# Tuning a nanobody against a YfcL family protein

The target is a YfcL family protein from Pistricoccus aurantiacus, possibly a single domain of it: MSHPQRCEPIIRHVKISFQDTGDHDTMTDPLADRAAAIHEALRHMENHADEDQLFALGYLIPQVPLVMEMAEYEPENVEPEDFDALFAEWLEGTFAEDAMSPQDRGQILMLWLEACQLADAA

The starting binder is a nanobody of 125 residues: QVQLVESGGGVVQTGDSLMLSCTVSGHTPSIRVAGWFRQTPRKQREFVAAIYSGTGRTIYGNSVKGRFTVSRDNAKNMVYLRMNSLKPEDTAVYFCAVPKKLTLLPEKEELYDYWGQGTQVTVSS

A model of the two together, with the target as the first chain:
Amino acid sequence: MSHPQRCEPIIRHVKISFQDTGDHDTMTDPLADRAAAIHEALRHMENHADEDQLFALGYLIPQVPLVMEMAEYEPENVEPEDFDALFAEWLEGTFAEDAMSPQDRGQILMLWLEACQLADAA
Amino acid sequence: QVQLVESGGGVVQTGDSLMLSCTVSGHTPSIRVAGWFRQTPRKQREFVAAIYSGTGRTIYGNSVKGRFTVSRDNAKNMVYLRMNSLKPEDTAVYFCAVPKKLTLLPEKEELYDYWGQGTQVTVSS
């Protein structure tokens, strides 16, 4: 079971939600906000990556929006760290399906954790 | 097409243990969670347990927590439900199910797309 879970600045973090779905509905979506922050962190890491890291980042980056597209949840009943848990479930399953080597799993997981930490600081 | 077949049901006595198996077949590499539900003739289907295939995280319904254990063998595409300390109120048809999508709400039966035909468990007093 992977961790870390529970990113700390939840009470202070009122994201400005924008919606162009029409009407007066303005929604906060902590899962989508977290996913976007991690996605941006990964793309930043890719821009500064060594050649050795490009496979692992190329493995991670496209899966962030895929997980969000596939996820079933109620935005009012989730916290940002639920994305981290959900992505970890997806990633572990994908490692198994791809018969990923222990070395590649380790590198991918290390970069994933770094991205989570960068997203925590943002 | 994903297909699910449960087995292992039967008649047991109060306090006994029983293990159910669910074979998951067909092709969909995106299945990441499997659930167990149960139903009696006069009640709506009740969530029993779920397991995520990636990390192995498990979730249990309150009425079975501490007595039942869900597990998975990814290599065999099998999901199991070990039921200990069985009570007459555990008498039901047990179903395994999988959703098409990843979910944070594994207890909600309406999110499951593929269902087995069920296996009967009867617990005598």
């Amino acid at each position: 079971m992977s961790h870390p879970q529970r990113c700390e600045p939840i009470i202070r973090h009122v994201k400005i939600s924008f919606q162009d779905t029409g009407d007066h509905d303005t929604m906060t979506d902590p899962l989508a906000d977290r996913a976007a922050a991690i996605h941006e962190a990964l793309r930043h890491m890719e821009n500064h990556a060594d050649e050795d890291q490009l496979f692992a980042l190329g493995y991670l980056i496209p899966q962030v929006p895929l997980v969000m597209e596939m996820a079933e949840y109620e935005p009012e009943n989730v916290e940002p760290e639920d994305f981290d848990a959900l992505f970890a479930e997806w990633l572990e399953g994908t490692f198994a399906e791809d018969a990923m080597s222990p070395q590649d799993r380790g590198q991918i997981l290390m970069l994933w954790l770094e991205a989570c930490q960068l997203a925590d600081a943002a | 097409q994903v297909q699910l077949v449960e087995s292992g049901g039967g008649v047991v006595q109060t306090g006994d243990s029983l293990m159910l198996s669910c074979t998951v077949s067909g092709h969909t590499p995106s299945i990441r969670v499997a659930g167990w539900f149960r139903q009696t003739p006069r009640k709506q289907r009740e969530f029993v347990a779920a397991i995520y295939s990636g990390t192995g995280r498990t979730i249990y319904g309150n009425s079975v927590k501490g007595r039942f254990t869900v597990s998975r063998d990814n290599a065999k595409n099998m999901v199991y439900l070990r039921m200990n300390s069985l009570k007459p109120e555990d008498t039901a048809v047990y179903f395994c199910a999988v959703p098409k999508k990843l979910t944070l709400l594994p207890e909600k039966e309406e999110l499951y797309d593929y269902w087995g035909q069920g296996t009967q468990v009867t617990v005598s007093s």

The site is an acidic surface with hydrophobic patches. Target helices supply Leu31, Val67, Leu86 and Trp90, along with Glu89 and Glu97, while a loop supplies Glu72, Tyr73 and Glu74. The binder's CDR1 and CDR2 lie against the helix carrying Glu89 and Glu97, and its CDR3 runs along the loop.

All structures and binding effects here are computed predictions, not measurements. Residues are numbered sequentially along each chain, without an antibody numbering scheme. Each trial makes replacements in the best binder so far, called the parent, and is compared with it.

Trial 1. Is the S30G+K108R variant going to bind the target worse? Result: No, it is predicted to bind better. In CDR1, Ser30 only grazes the target's Glu97, whereas Gly30 forms a backbone hydrogen bond with it, perhaps helped by glycine's flexibility. In CDR3, Arg108 keeps the salt bridge that lysine made with the target's Glu74. The binder's Arg32 also gains contact with Glu89, and its Leu102 with Val67. Neither replacement can be credited separately, and both go into the new parent.

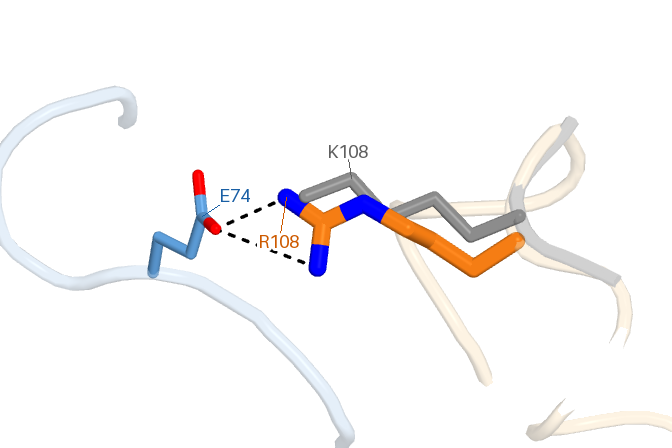
K108R beside the target's Glu74, with the old side chain gray, the new one orange and target residues blue. Only one of the repeated predictions is pictured each time, with dashes for its possible hydrogen bonds; the text counts only contacts that most of the models share.

Trial 2. Does the binder bind the target better with P29V? Result: Yes, the prediction is better binding. Pro29 in CDR1 hardly reaches the target's Glu97, while valine rests against it. That closer fit, possibly aided by releasing proline's backbone constraint, seems to outweigh the loss of contact between the binder's Arg32 and Glu89. Val29 is carried forward.

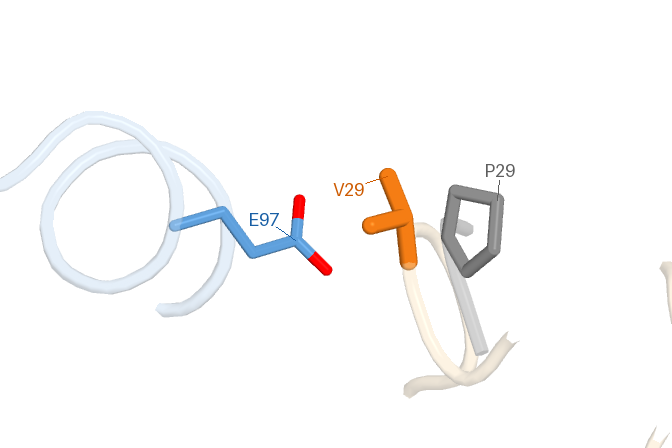
P29V near the target's Glu97, with the old binder laid onto the new pose.

Trial 3. How does Y52M+R108D look for binding? Result: Very poor; predicted binding deteriorates sharply. In the parent, Tyr52 of CDR2 leans on the target's Glu89, and Arg108 pairs with Glu74. The variant has no reliable docked position, so its contacts cannot be read. Losing an aromatic ring and bringing a negative charge toward a glutamate could both hurt. The parent stays.

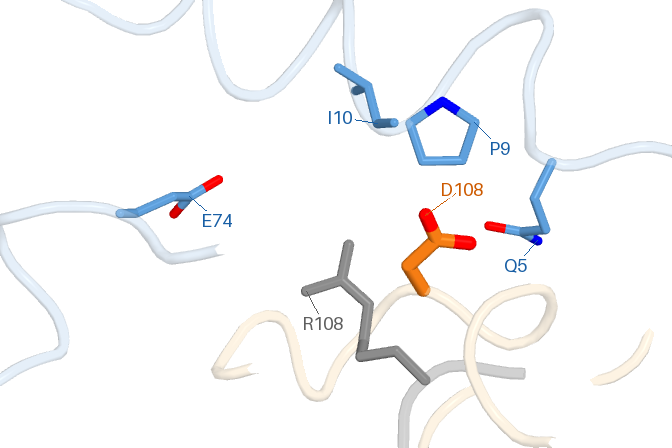
R108D with the target's Gln5, Pro9, Ile10 and Glu74.

Trial 4. Does L102R+T103A weaken or strengthen the association with the target? Result: It is predicted to weaken it greatly. The parent's Leu102 nestles against the target's Val67, Leu86 and Trp90, and Thr103 hydrogen-bonds to the backbone of Glu72. Arginine would put a charge into that greasy patch, and alanine has no hydroxyl to offer. Either might explain why the variant cannot be placed with confidence, and neither is kept.

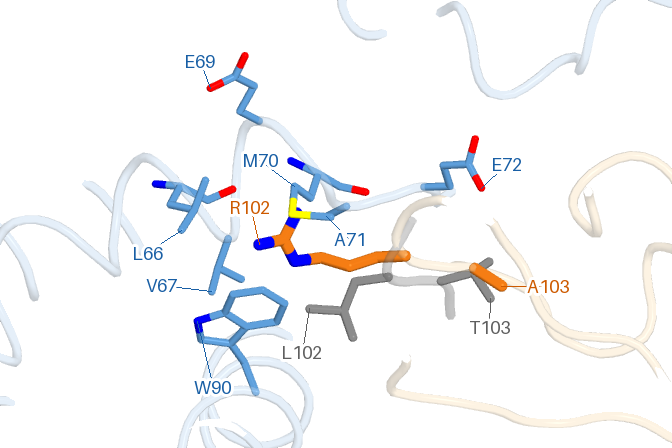
L102R+T103A laid onto the parent's pose, near target residues including Val67, Met70, Glu72 and Trp90.

Trial 5. Does R108E strengthen binding to the target? Result: No, modelled binding gets weaker. Arg108's salt bridge with the target's Glu74 disappears, and Glu108 finds no lasting partner. As the only replacement, it gives direct evidence about this position: a positive charge appears to suit the neighboring glutamate better than a negative one. Arg108 remains.

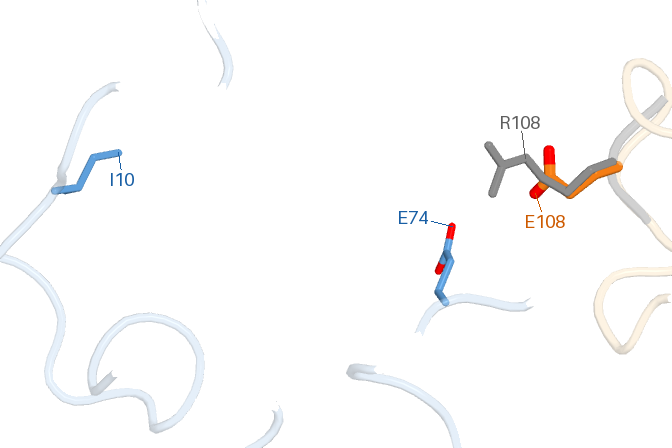
R108E with the target's Ile10 and Glu74.

Trial 6. Suppose Y52D+T103V were introduced. What would happen to binding? Result: It would probably weaken a great deal. Aspartate puts a negative charge where Tyr52 lay against the target's Glu89. Valine resembles Thr103 in shape but cannot make its hydrogen bond to the Glu72 backbone. No trustworthy pose emerges to show which matters more, and the parent is retained.

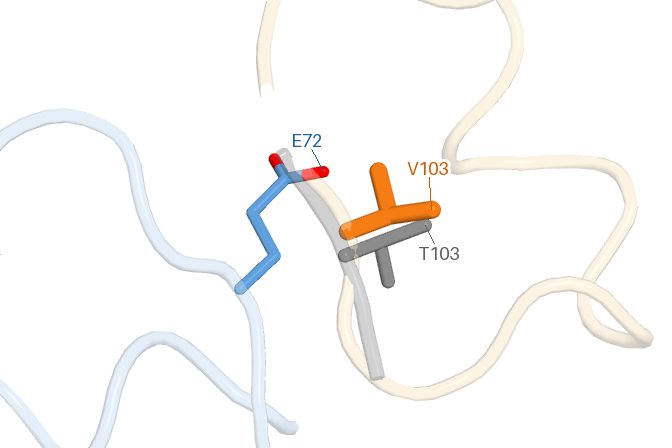
T103V near the target's Glu72, with the variant laid onto the parent's pose.

Trial 7. Is the V29P+R32K variant going to bind the target worse? Result: Yes, far worse in the prediction. The parent's Arg32, in CDR1, hydrogen-bonds to the target's Thr94 and the backbone of Glu89 and Trp90, lies against Trp90 and Gly93, and forms a salt bridge with Glu97. The variant has no dependable pose.

V29P merely restores the design from trial 1, which docks with proline there, so R32K is the likely main cause. Lysine keeps the charge but lacks the flat guanidinium group that lets arginine donate hydrogen bonds in several directions. Both replacements are dropped.

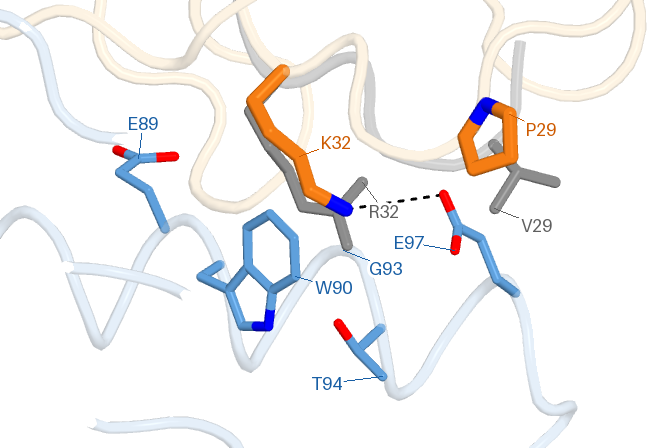
R32K+V29P with the target's Glu89, Trp90, Gly93, Thr94 and Glu97.

Trial 8. Does the binder bind the target better with L104F? Result: No, it is predicted to bind much worse. Leu104 of CDR3 fits among the target's Leu31, Tyr73, Asp82 and Leu86. Phenylalanine keeps the backbone hydrogen bond with Glu72, but its side chain meets only Val78 and Asp82. The binder's Leu102 also loses Val67, and Arg32 loses its bond to the Glu89 backbone, although Lys101 gains a salt bridge with Glu72. The ring seems a poor fit for this hollow, so leucine stays.

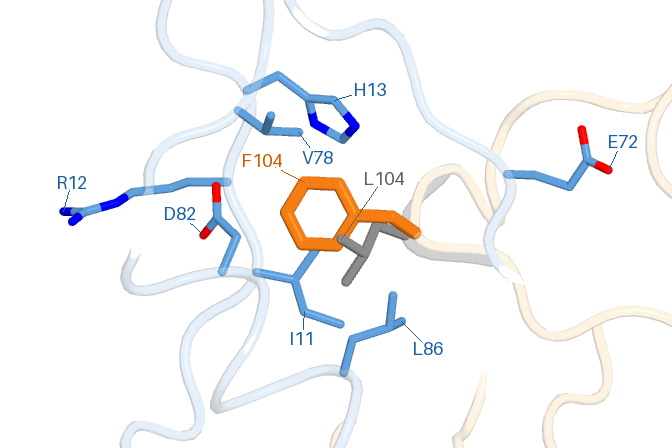
L104F near target residues including Glu72, Val78, Asp82 and Leu86, with the old binder laid onto the new pose.

Trial 9. How does G54Y+K100L look for binding? Result: Promising: predicted binding improves. Gly54 in CDR2 offers only a backbone hydrogen bond to the target's Glu89. Tyrosine keeps it and lays a ring across Glu89, Glu92 and Gly93, where glycine's lack of a side chain leaves the helix open. The binder's Ser53 gains a backbone bond to Glu89, and Arg32 regains contact with that residue.

Position 100 in CDR3 just brushes the target's Met70 as either lysine or leucine. The contacts therefore point toward Tyr54, though the pair cannot be separated. This variant becomes the parent.

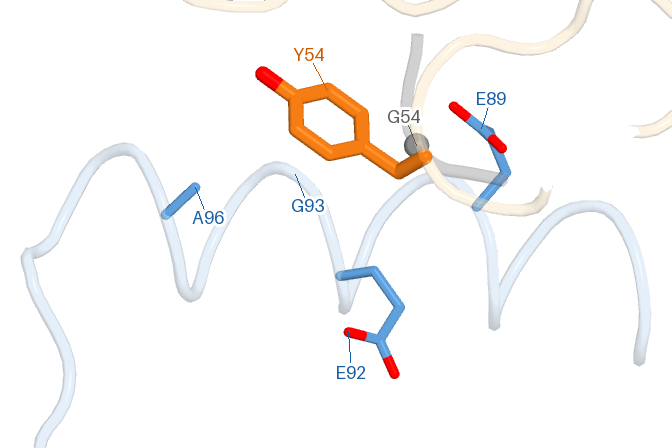
G54Y with the target's Glu89, Glu92, Gly93 and Ala96.

Trial 10. Does S53D+T55K weaken or strengthen the association with the target? Result: It weakens it severely in the model. Both CDR2 residues make backbone hydrogen bonds to the target's Glu89 in the parent, and Thr55 adds a side-chain bond while touching Ala88. The variant's placement is too uncertain to interpret. Aspartate may repel Glu89, and lysine may be too long for this close approach despite its favorable charge. Neither is adopted.

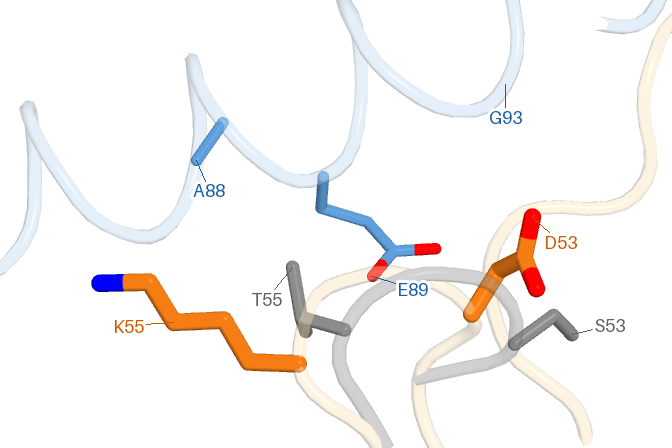
T55K+S53D laid onto the parent's pose, beside the target's Ala88, Glu89 and Gly93.

Trial 11. Does L104I strengthen binding to the target? Result: No, predicted binding gets much weaker. Isoleucine retains leucine's contacts with the target's Leu31, Tyr73, Asp82 and Leu86 and adds Val78. However, the binder's backbone hydrogen bonds to Glu72 vanish at both 104 and 102. Leu102 also leaves Val67, and Arg32 loses its bond to the Glu89 backbone. Branching closer to the main chain may push CDR3 out of alignment, a cost that extra side-chain contact does not repay. The parent stands.

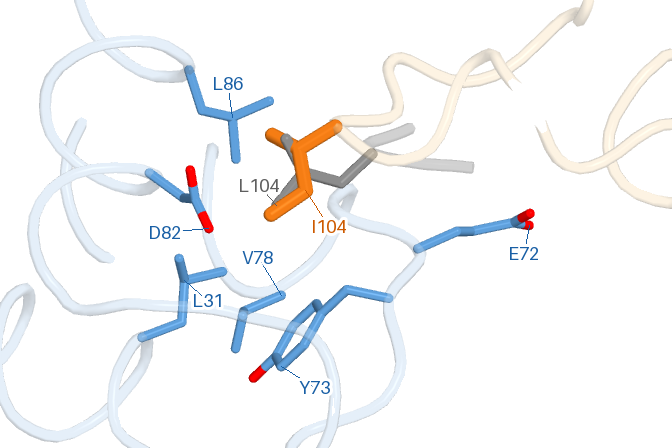
L104I among the target's Leu31, Glu72, Tyr73, Val78, Asp82 and Leu86.

Trial 12. Suppose Y54F+L100I were introduced. What would happen to binding? Result: Probably little change at all. Phe54 preserves tyrosine's backbone bond and its contacts along the target helix, and also reaches Ala96. Ile100 is as marginal to Met70 as leucine was. The tyrosine hydroxyl appears dispensable, but with no clear gain the parent is kept.

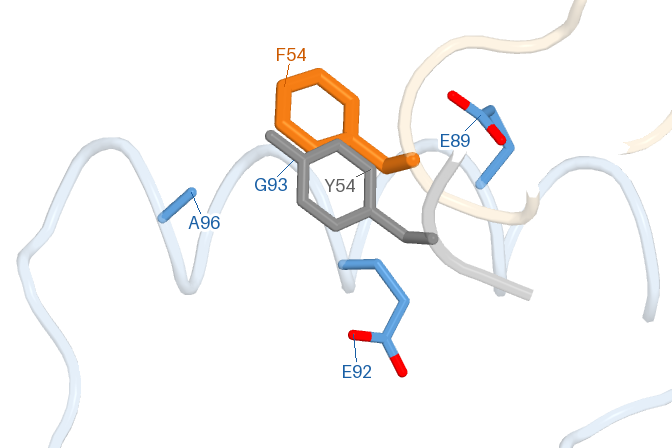
Y54F with the target's Glu89, Glu92, Gly93 and Ala96.

Trial 13. Is the I31V+T55I variant going to bind the target worse? Result: No, it is expected to bind about equally well. Position 31 in CDR1 only skims the target's Glu97 either way. Ile55 gives up threonine's side-chain hydrogen bond to Glu89 but keeps the backbone bond and extends to Ala85, which may compensate. The binder's Thr103 also loses its bond to Glu72 without an evident net penalty. The parent is unchanged.

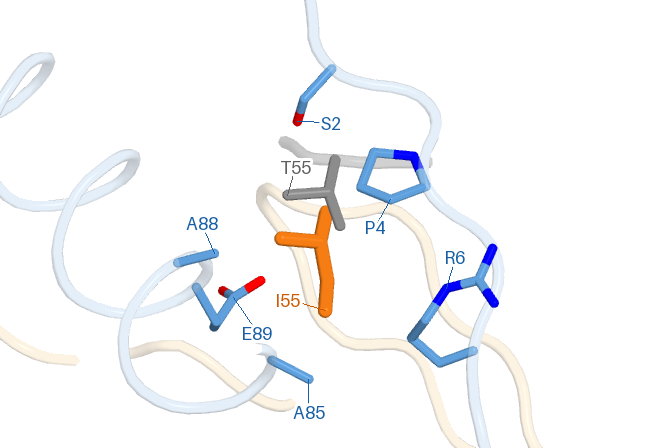
T55I near target residues including Ala85, Ala88 and Glu89.

Trial 14. Does the binder bind the target better with S53A+R108L? Result: No, computed binding is far worse. Ala53 retains serine's backbone bond to the target's Glu89. Leu108 loses the Glu74 salt bridge and makes only glancing contact with the target's Arg12. The missing charge pair probably contributes, but R108E alone costs less in trial 5, so the contacts do not fully explain this drop. Both replacements are discarded.

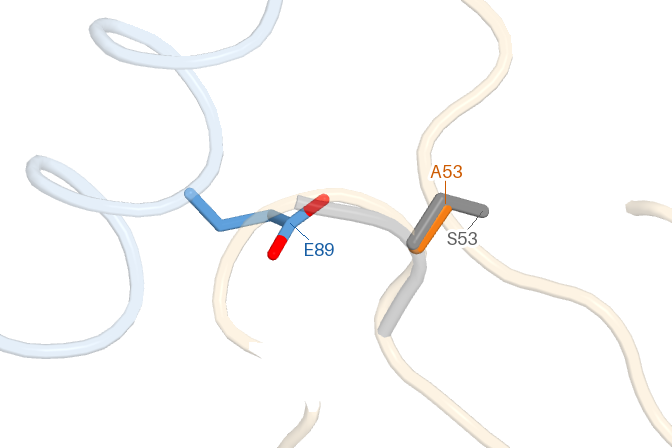
S53A beside the target's Glu89.

Trial 15. How does L104I+E110W look for binding? Result: Very poor, with a large predicted loss. Ile104 again lacks the backbone bond to the target's Glu72, and here it also loses Leu31 and Tyr73 while picking up Val78. In CDR3, Glu110 has no consistent target contact, and tryptophan scarcely reaches Glu74. The binder's Val29 and Gly30 let go of Glu97, and Arg32 loses its Glu89 backbone bond. L104I is already damaging alone, and Trp110 does not rescue it. The parent stays.

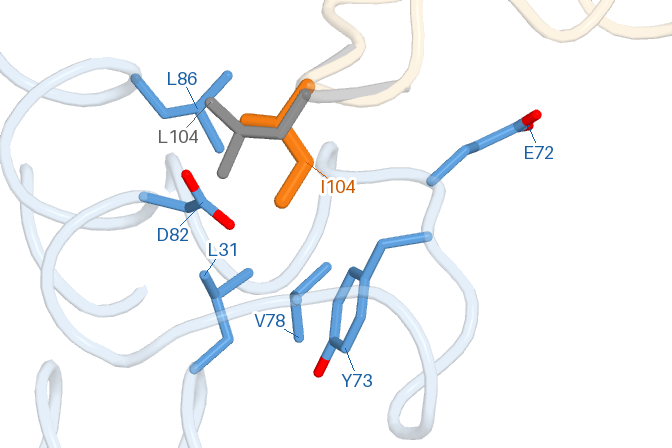
L104I near the target's Leu31, Glu72, Tyr73, Val78, Asp82 and Leu86, with the old binder laid onto the new pose.

Trial 16. Does K101S+L102K weaken or strengthen the association with the target? Result: The prediction is a drastic weakening. Serine shortens a CDR3 side chain that rested on the target's Glu72, while lysine puts a charge where Leu102 met Val67, Leu86 and Trp90. No convincing complex is found. As in trial 4, burying a charge at 102 is a plausible cause, though both trials carry another replacement. Neither change is kept.

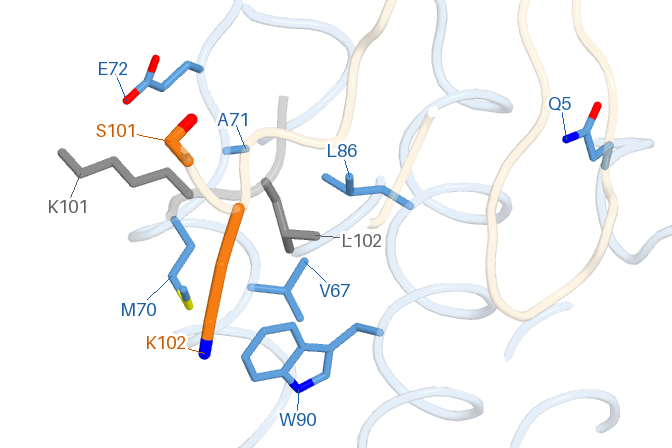
L102K+K101S near target residues including Val67, Glu72, Leu86 and Trp90.

Trial 17. Does L104H+E110D strengthen binding to the target? Result: No, modelled binding gets much weaker. His104 gains contact with the target's Val78 and a hydrogen bond to the Asn77 backbone, but loses Leu31 and the Glu72 backbone bond. Its CDR3 neighbors loosen too: Leu102 leaves Val67, Thr103 loses its bond to Glu72, and Leu105 leaves Tyr73, while Tyr54 in CDR2 gains Ala96. Position 110 stays unengaged, so a poorly fitting histidine is the likelier cause. The parent is retained.

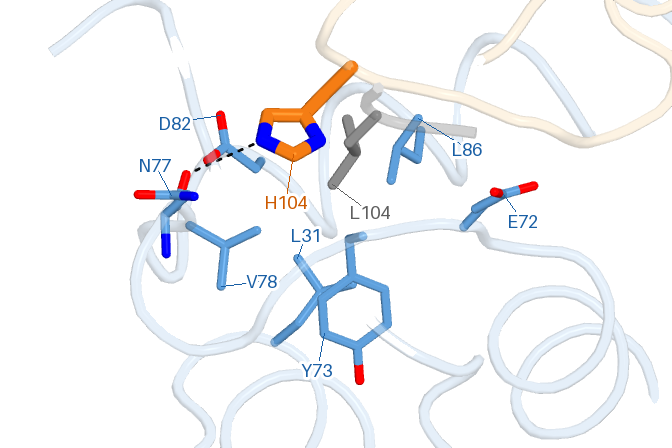
L104H with the target's Leu31, Glu72, Tyr73, Asn77, Val78, Asp82 and Leu86.

The best design overall comes from trial 9 and carries P29V+S30G+G54Y+K100L+K108R. It is predicted to bind far better than the starting nanobody, with a confidently modelled interface.

Its sequence is: QVQLVESGGGVVQTGDSLMLSCTVSGHTVGIRVAGWFRQTPRKQREFVAAIYSYTGRTIYGNSVKGRFTVSRDNAKNMVYLRMNSLKPEDTAVYFCAVPLKLTLLPEREELYDYWGQGTQVTVSS

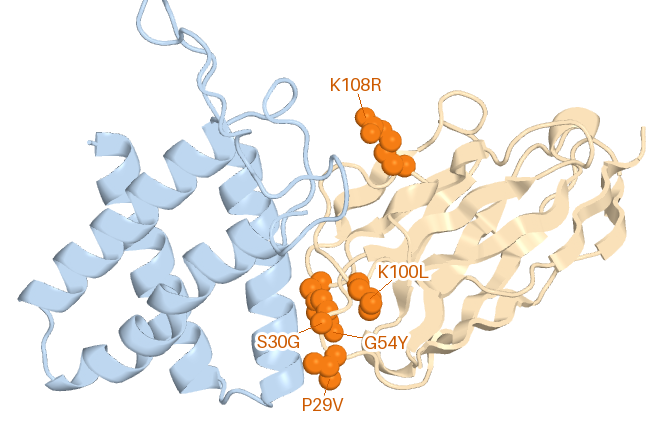
The final complex, with the target pale blue, the binder pale orange and the side chains that differ from the start shown as orange spheres.

So what does this target want from a binder? Along the target's Glu72 loop, the predictions favor leucines at binder positions 102 and 104, which fill hydrophobic patches while their backbones pair with Glu72. They also favor a positive residue at 108 facing Glu74. On the target helix, they favor Arg32 with its hydrogen-bond network, Val29 and Gly30 beside Glu97, and a CDR2 backbone held close to Glu89, with tyrosine or phenylalanine at 54. Conservative changes at 31 and 100 appear tolerable, as does isoleucine at 55. Tyr52, Ser53, Lys101 and Thr103 are safest kept, although each is changed only in combination.

The predictions argue against a charge at 102, acidic residues facing the target's glutamates, and lysine in place of Arg32. They are especially strict at 104, where phenylalanine, histidine and even isoleucine all go with large losses in predicted binding.